# Redesigning an antibody Fv against AlpA

The target was AlpA, a phage transcriptional regulator from Hyphomicrobiales.

Target sequence: MKFVADRNEACELLNEVRAAAILGLSIRTLQAWRAHRTGPRFVRAGRAIRYRRSDLSSWIDSNTIGSVPPKPERSPSQT

The site centred on a target helix carrying V17, R18, A20 and A21, flanked by E12 and N15, the G24 to I27 stretch, and a strand bearing R50.

Starting Fv: VH: QVQLVESGGGVVQPGRSLRLSCAASGFTFSNYNMHWVRQAPGKGLEWVALIFAIGGPQYYSDSVKGRFTISRDNSKNTLYLQLKSLRPDDTAVYYCVGDPLQLPSIRFDHWGQGTLVTVSS VL: DIQMTQSPSSLSASIGDRVTITCRASRHISKDLNWYQHKPGRAPKLLIYEASRLQAGVPSRFSGSGSGTDFTFTISSLQPEDFATYYCQQTESLPFAFGGGTKVDIK

Predicted structure:
């Protein structure tokens, strides 16, 4: 038997209201971060802004207590 | 069983204040973003306010911003709406609404029966 | 702010009829659209979320479709308990505007 898992939790796309609520931050903070190209990564589909749950989790990890070295030193290969 | 029970509605004169309460039971209140939605007589549904599960921030429709204050007390499983500077067009049934934070999509799945606010001279 | 245009504002139908209601958003909202049923003196009830997903406990005669700006809600075979007012709601961004509603009356 299988437990039904019709949710793709790691790949879930969240709008900014839900993302802000999960992070415990204001929507205005997320908007400001996007304008300044900081904060969690986001997906732009036309004018719609979406956050992957996995990108929120990654951002939390990189900013939790500040101990994790979050920056890749080189740009990803463009090959 | 899930239950949301609003109270505090009544008849008041323009310019006066009211405080609405919503008692929640049958679910983990602190896991829900909470909203107020209202319906004026003969009109459709209007979203009024939101407060995040952790007790803030708060958000308001333009029609009530600066006059209404949404708040919550998670230790009492209670949502509040303070209505100030009431106008006749604030006359409506006010619904307490739950929006489960743990779900990826926003959905208003728990509603109270509503409390009537009438603003008239 | 996103405006939701719902049509028709009212309709008359008989038991067994197929009923179709539409909503149009003033800009792209992906699938962030819900449908509610509201009967006078009662709380509104969520029927459809994410444009097309059926809420638990809701009969399968209710369905929704669409994405982007144009959305459709359908009752495949109208039952006596389905005479009510129906609302769409966008949940893409605040304020979470509702459509103007569609009253479904007995013909």
């Amino acid at each position: 038997m299988k437990f039904v898992a019709d949710r793709n939790e790691a790949c879930e796309l969240l709008n900014e209201v839900r993302a802000a609520a999960i992070l415990g931050l204001s929507i205005r903070t997320l908007q400001a971060w996007r304008a300044h190209r900081t904060g969690p990564r986001f997906v732009r589909a036309g004018r719609a802004i979406r956050y992957r749950r996995s990108d929120l989790s990654s951002w939390i990890d990189s900013n939790t207590i500040g101990s994790v070295p979050p920056k890749p030193e080189r740009s990803p290969s463009q090959t | 069983q899930v239950q949301l029970v609003e109270s505090g509605g009544g008849v008041v004169q323009p310019g006066r204040s009211l405080r609405l309460s919503c008692a929640a039971s049958g679910f983990t209140f602190s896991n829900y973003n909470m909203h107020w939605v209202r319906q004026a007589p003969g009109k459709g549904l209007e979203w009024v306010a939101l407060i995040f599960a952790i007790g803030g921030p708060q958000y308001y429709s333009d029609s009530v911003k600066g006059r209404f204050t949404i708040s919550r007390d998670n230790s009492k499983n209670t949502l509040y709406l303070q209505l100030k500077s009431l106008r006749p067009d604030d006359t409506a049934v006010y619904y307490c609404v739950g929006d489960p934070l743990q779900l990826p999509s926003i959905r208003f799945d728990h509603w109270g029966q509503g409390t009537l606010v009438t603003v008239s001279s | 702010d996103i405006q939701m245009t719902q049509s028709p504002s009212s309709l008359s139908a008989s038991i067994g009829d197929r009923v179709t209601i539409t909503c149009r958003a003033s800009r792209h909202i992906s699938k962030d659209l819900n449908w509610y049923q509201h009967k006078p003196g009662r709380a509104p009830k969520l029927l459809i979320y994410e444009a097309s997903r059926l809420q638990a406990g809701v009969p399968s005669r209710f369905s929704g479709s669409g994405s982007g700006t144009d959305f459709t809600f359908t009752i495949s075979s109208l039952q006596p308990e389905d005479f009510a007012t129906y609302y769409c709601q966008q949940t893409e961004s605040l304020p979470f505007a509702f459509g103007g509603g569609t009253k479904v009356d007995i013909k």

HC and LC denote the antibody's heavy and light chains, each numbered sequentially. Every structure and binding effect described here was computed, not measured.

Initially, HC CDR-H3 held target R18 through a salt bridge and backbone hydrogen bonds, while CDR-H2 lay across target A20 to I27. The LC met target N15, V17 and R50. Each step was built on, and compared with, the best design so far.

## Step 1: HC I to V at position 54

Changing HC I to V at position 54 was predicted to be harmless, without a gain. Isoleucine had rested against target G24, and the shorter valine lost that apparently dispensable contact. The starting design was kept.

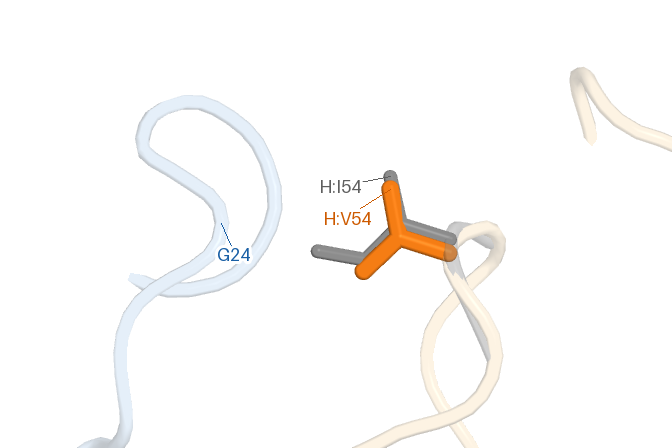
HC I to V at position 54 beside target G24, with the old side chain gray, the new one orange and target residues blue. Only one of the repeated predictions is pictured each time, with dashes for its possible hydrogen bonds; only those that persist from model to model count as bonds in the text.

## Step 2: HC S to T at position 105; LC E to M at 92, L to I at 94

Together these changes were predicted to impair binding and were dropped. LC M92 traded a salt bridge with target R50 for packing against A48, plausibly a poor exchange. HC T105 kept the backbone bond to target R18, and LC 94 stayed peripheral. Elsewhere, HC I106 lost target R18, and LC D32 its bond to target N15.

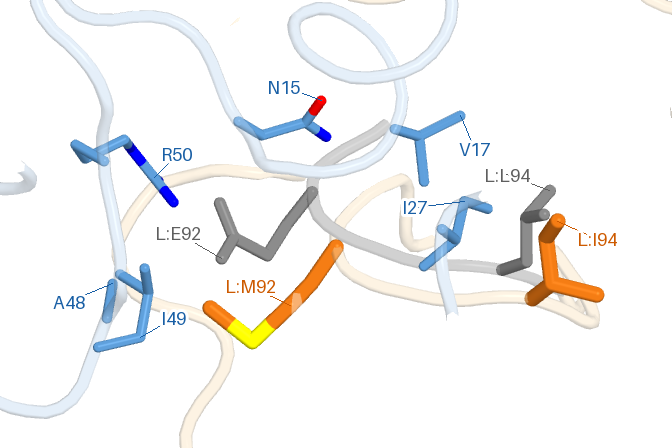
LC E to M at position 92 and L to I at 94, with target V17, I27, A48 and R50.

## Step 3: LC F to I at position 96

Predicted affinity hardly moved, so LC F96 stayed. Its ring had covered target V17. Isoleucine did not, but LC L94 took up contact with that valine, perhaps compensating.

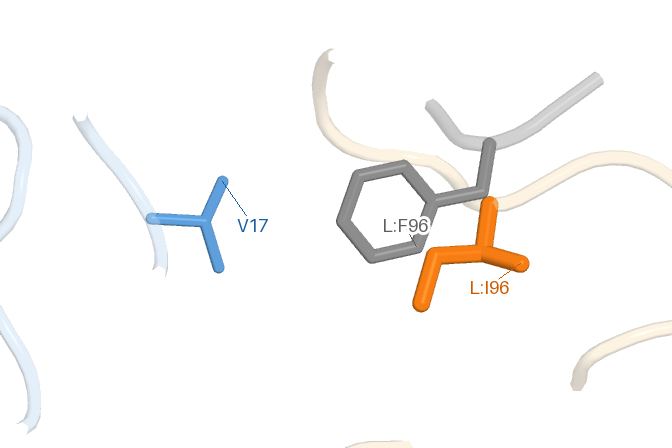
LC F to I at position 96, with target V17.

## Step 4: HC S to Y at position 105

The predicted effect was neutral, and serine was retained. Both residues bonded to target R18 through the main chain, which probably explains why a much larger side chain was tolerated.

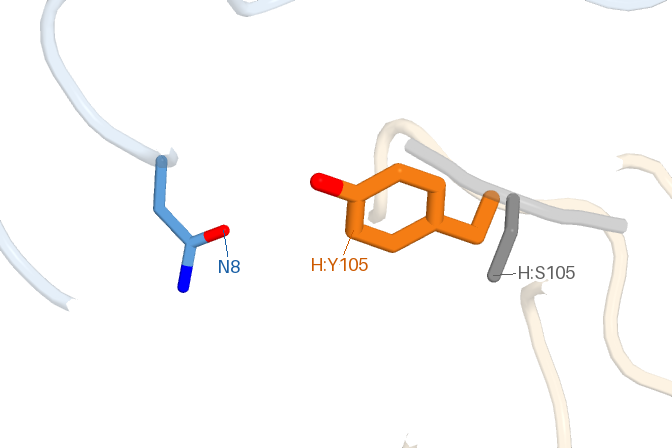
HC S to Y at position 105, with target N8.

## Step 5: HC P to N at position 100

This change gave a better predicted binder and was carried forward. The backbone hydrogen bond to target R18 was present before and after, so the contacts do not explain the gain. Removing the proline ring may have let the loop settle more comfortably.

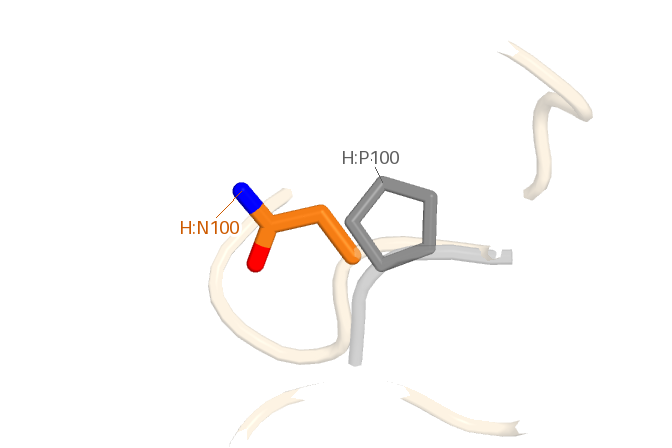
HC P to N at position 100, with no target residue near enough to draw.

## Step 6: HC P to L at position 104, I to V at 106; LC S to A at 30

Predicted affinity decreased, and the set was discarded. HC 104 shifted from target E12 to C11 and L14, while LC 30 still only grazed target R50. HC V106 kept target R18 but lost V17. Uncovering that hydrophobic side chain is one possible cost, though no change was isolated.

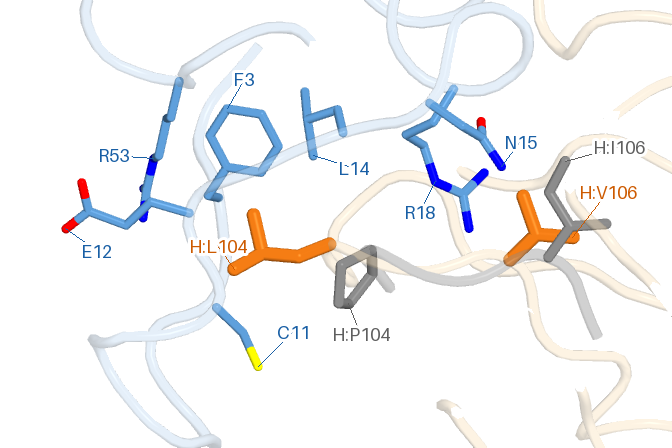
HC P to L at position 104 and I to V at 106, with target C11, E12, L14 and R18.

## Step 7: HC Q to E at position 102, I to E at 106; LC S to E at 30

The glutamates made a far poorer predicted binder and were not kept. HC E106 hydrogen-bonded to target N15, which LC D32 released, and left target V17 to LC L94. HC 102 lost its faint touch on target R53, while LC E30 leaned against target R50. Nearby arginines may not have repaid the cost of putting a carboxylate where isoleucine had been.

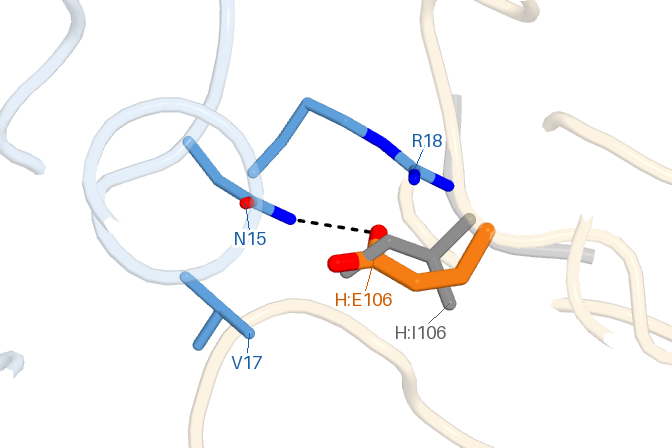
HC I to E at position 106, with target N15, V17 and R18.

## Step 8: HC Q to P at position 58, L to N at 103; LC D to G at 32

This combination was predicted to improve binding and became the best design so far. HC 58 had no lasting target contact in either form, and HC N103 preserved the backbone bond to target R18. LC G32 gave up both the hydrogen bond to target N15 and the salt bridge to R50.

The gains lay elsewhere. HC G56 formed a main-chain hydrogen bond with the backbone of target G24 as HC I54 left it, and LC L94 settled against target V17. Proline may have shaped CDR-H2 favourably, but it was never tested alone.

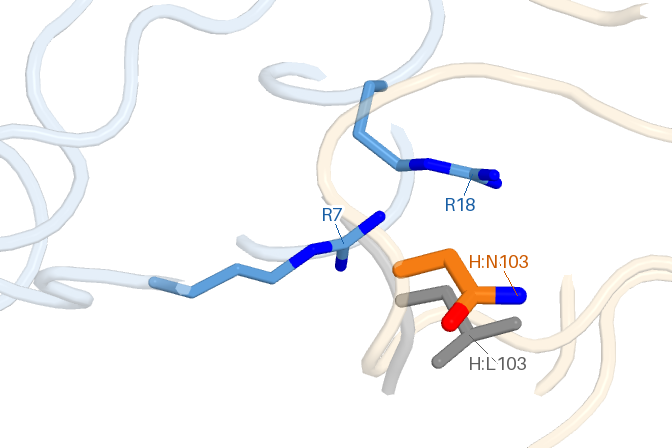
HC L to N at position 103, with target R7 and R18.

## Step 9: HC F to H at position 52, P to H at 104, R to Q at 107

The predicted effect was strongly negative, and the changes were dropped. HC F52 had covered target A20 and A21, HC P104 had met target E12, and HC R107 had brushed target R18. The variant could not be placed reliably, so its contacts are unknown. A polar imidazole may suit the alanine methyl groups less well than a phenyl ring.

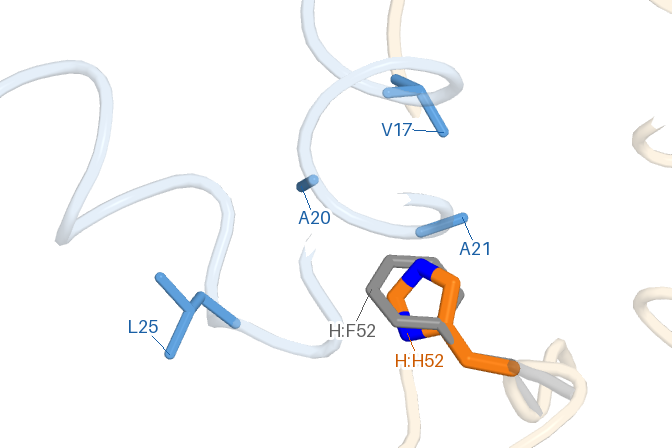
HC F to H at position 52, laid onto the earlier pose, with target V17, A20, A21 and L25.

## Step 10: HC P to S at position 104

Serine was predicted to be harmless but no better, so proline stayed. Packing against target E12 gave way to glancing contacts with that residue and its surroundings, suggesting that the proline ring contributed little.

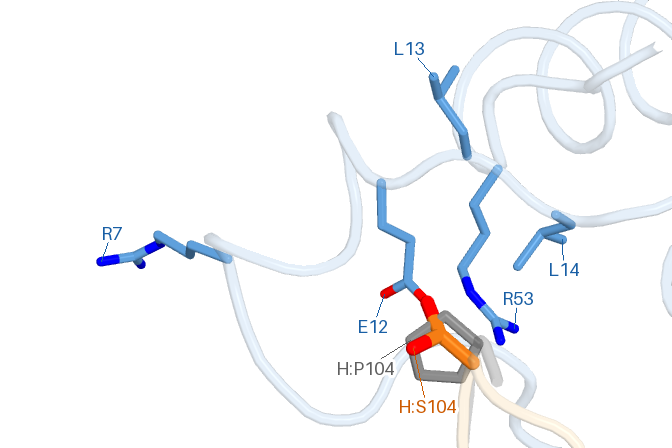
HC P to S at position 104, with target E12, L14 and R53.

## Step 11: LC G to D at position 32

This reversal left predicted affinity about the same, and glycine remained. Aspartate recovered its hydrogen bond to target N15 and salt bridge to R50, while LC L94 lost target V17. The benefit in step 8 therefore probably came from one or both HC changes.

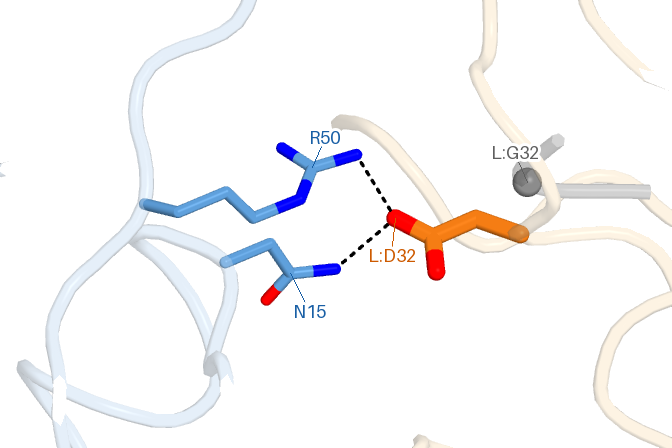
LC G to D at position 32, with target N15 and R50.

## Step 12: HC Y to M at position 59, I to T at 106, R to I at 107

These changes were predicted to be very harmful and were set aside. HC Y59 had lain against target I27 and bonded to its backbone, HC I106 had covered target V17, and HC R107 had been marginal. No trustworthy pose emerged. Losing the tyrosine's ring and hydroxyl, or adding polarity beside the valine, could have been responsible.

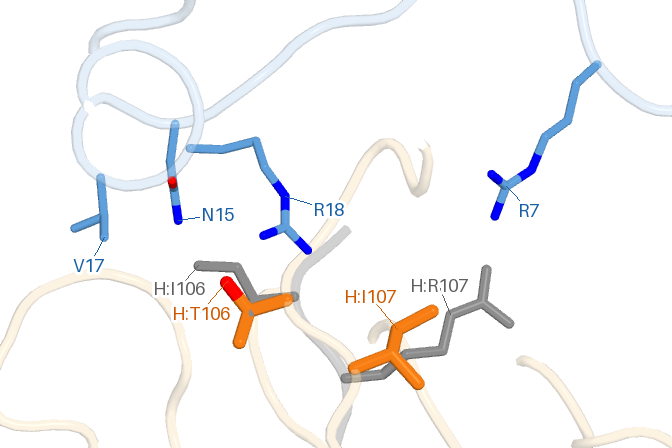
HC I to T at position 106 and R to I at 107, laid onto the earlier pose, with target N15, V17 and R18.

## Step 13: HC G to N at position 55, D to E at 99, N to S at 100

The result was a poorer predicted binder, which was not retained. HC N55 made fuller contact with target G24, while HC E99 kept the salt bridge and HC S100 the backbone bond to target R18. These contacts leave the decline unexplained.

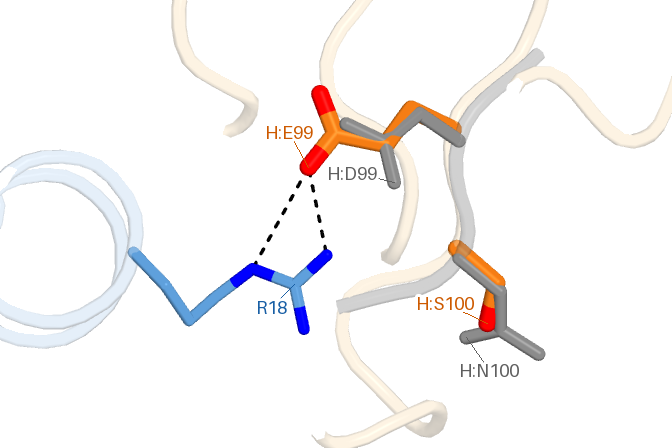
HC D to E at position 99 and N to S at 100, with target R18.

## Step 14: HC L to W at position 50, F to Y at 52, L to V at 101

Predicted affinity decreased sharply, and the set was rejected. HC W50 pressed against target V17 and A21, where leucine had only skimmed the valine. HC Y52 kept the alanines, reached target G24 and L25, and bonded to the latter's backbone. HC V101 moved from target R18 to I22, retaining a backbone bond to R53 that HC Q102 now also made.

Meanwhile, HC G56 lost its bond to target G24, and LC L94 slid from target V17 to I27. The extra bulk may have created contacts by displacing more useful ones.

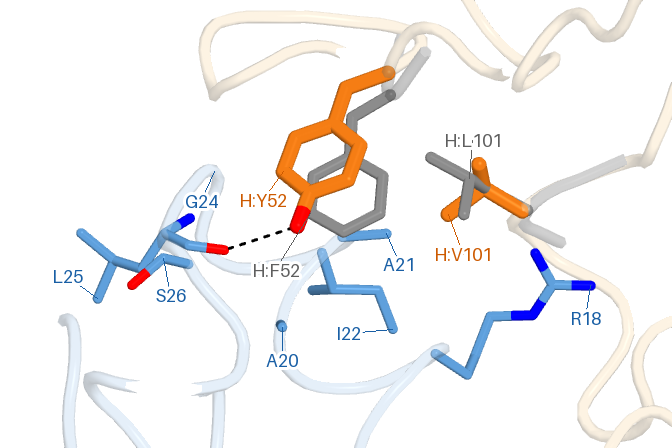
HC F to Y at position 52 and L to V at 101, with target R18, A20, A21, I22 and L25.

## Step 15: HC F to I at position 52; LC S to L at 30, Y to Q at 49

The trio was predicted to impair binding severely and was dropped. No dependable pose was available to interpret. The changes removed the flat ring over target A20 and A21, the LC S30 hydroxyl at a position by then bonded to target R50, and a framework tyrosine at the fringe of target R7.

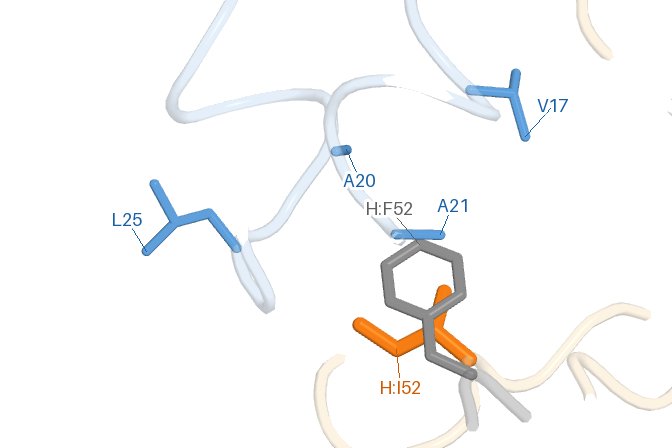
HC F to I at position 52, with target V17, A20, A21 and L25.

## Step 16: HC F to M at position 52, I to V at 106; LC H to N at 28

The predicted effect was heavily negative, and nothing was carried forward. The old residues had met target A20 and A21, V17, and R47 respectively, but the new arrangement was too uncertain to read. Flexible methionine and shorter valine may have covered the helix less well.

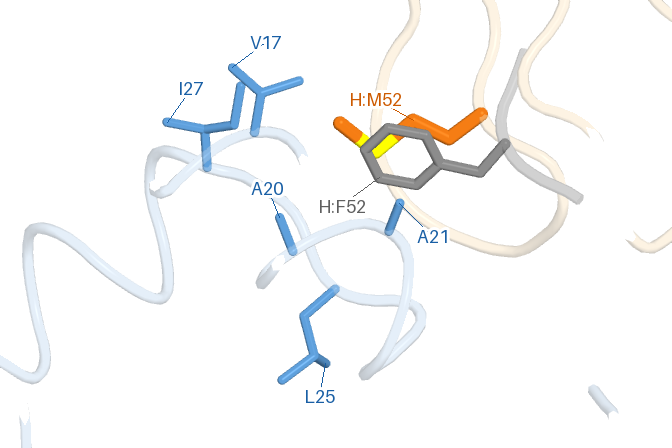
HC F to M at position 52, with target V17, A20, A21 and I27.

## Step 17: HC P to T at position 57, Q to E at 102, P to E at 104

This variant was a much poorer predicted binder and was discarded. HC T57 lost target S26, and HC E102 the slight contact with target R53. At target G24, packing by HC I54 replaced the HC G56 bond. HC E104 sat against target E12, and since serine had been tolerated there, charge repulsion is a plausible contributor.

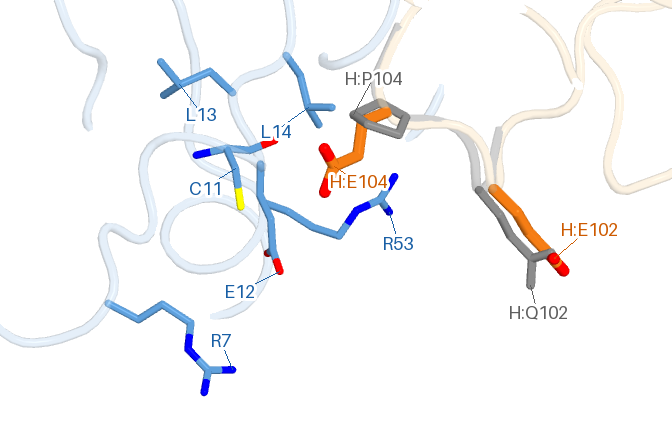
HC P to E at position 104 and Q to E at 102, with target R7, E12 and R53.

## The final design

The best design came from step 8 and was a far better predicted binder than the start, with a moderately confident interface. It carried HC Q to P at position 58, P to N at 100 and L to N at 103, plus LC D to G at 32.

Final Fv: VH: QVQLVESGGGVVQPGRSLRLSCAASGFTFSNYNMHWVRQAPGKGLEWVALIFAIGGPPYYSDSVKGRFTISRDNSKNTLYLQLKSLRPDDTAVYYCVGDNLQNPSIRFDHWGQGTLVTVSS VL: DIQMTQSPSSLSASIGDRVTITCRASRHISKGLNWYQHKPGRAPKLLIYEASRLQAGVPSRFSGSGSGTDFTFTISSLQPEDFATYYCQQTESLPFAFGGGTKVDIK

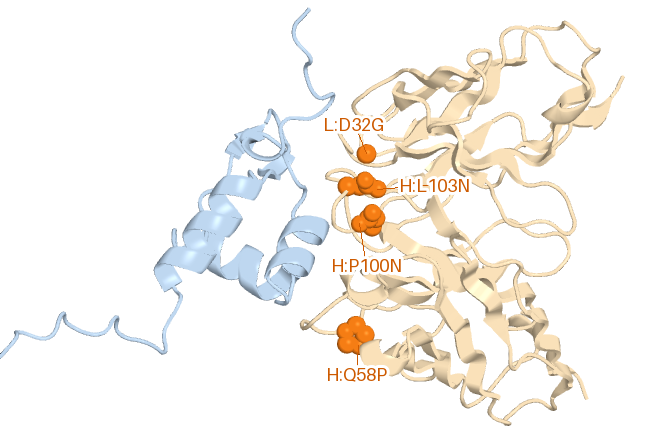
The final complex, with the target pale blue, the binder pale orange and side chains that differ from the start as orange spheres.

## What AlpA wants from a binder

The predictions favoured a CDR-H3 that held target R18 with HC D99 and the backbones of HC 100, 103 and 105. Asparagine was preferred to proline at HC 100, the only gain traced to a single change. HC 105 accepted serine or tyrosine, and HC P58 and N103 were supported only as a pair.

Around that core, they favoured hydrophobic cover: HC F52 over target A20 and A21, HC I106 on target V17, and HC Y59, with its hydrogen bond, at target I27. An acidic LC E92 complemented target R50. Every replacement at these antibody positions lowered predicted affinity, although always alongside other changes. HC 54, LC 32 and LC 96 tolerated the alternatives tried.

The predictions argued against sets that put an acid beside target E12, polar residues at HC 106, or extra bulk at HC 50 and 52, even when new contacts formed.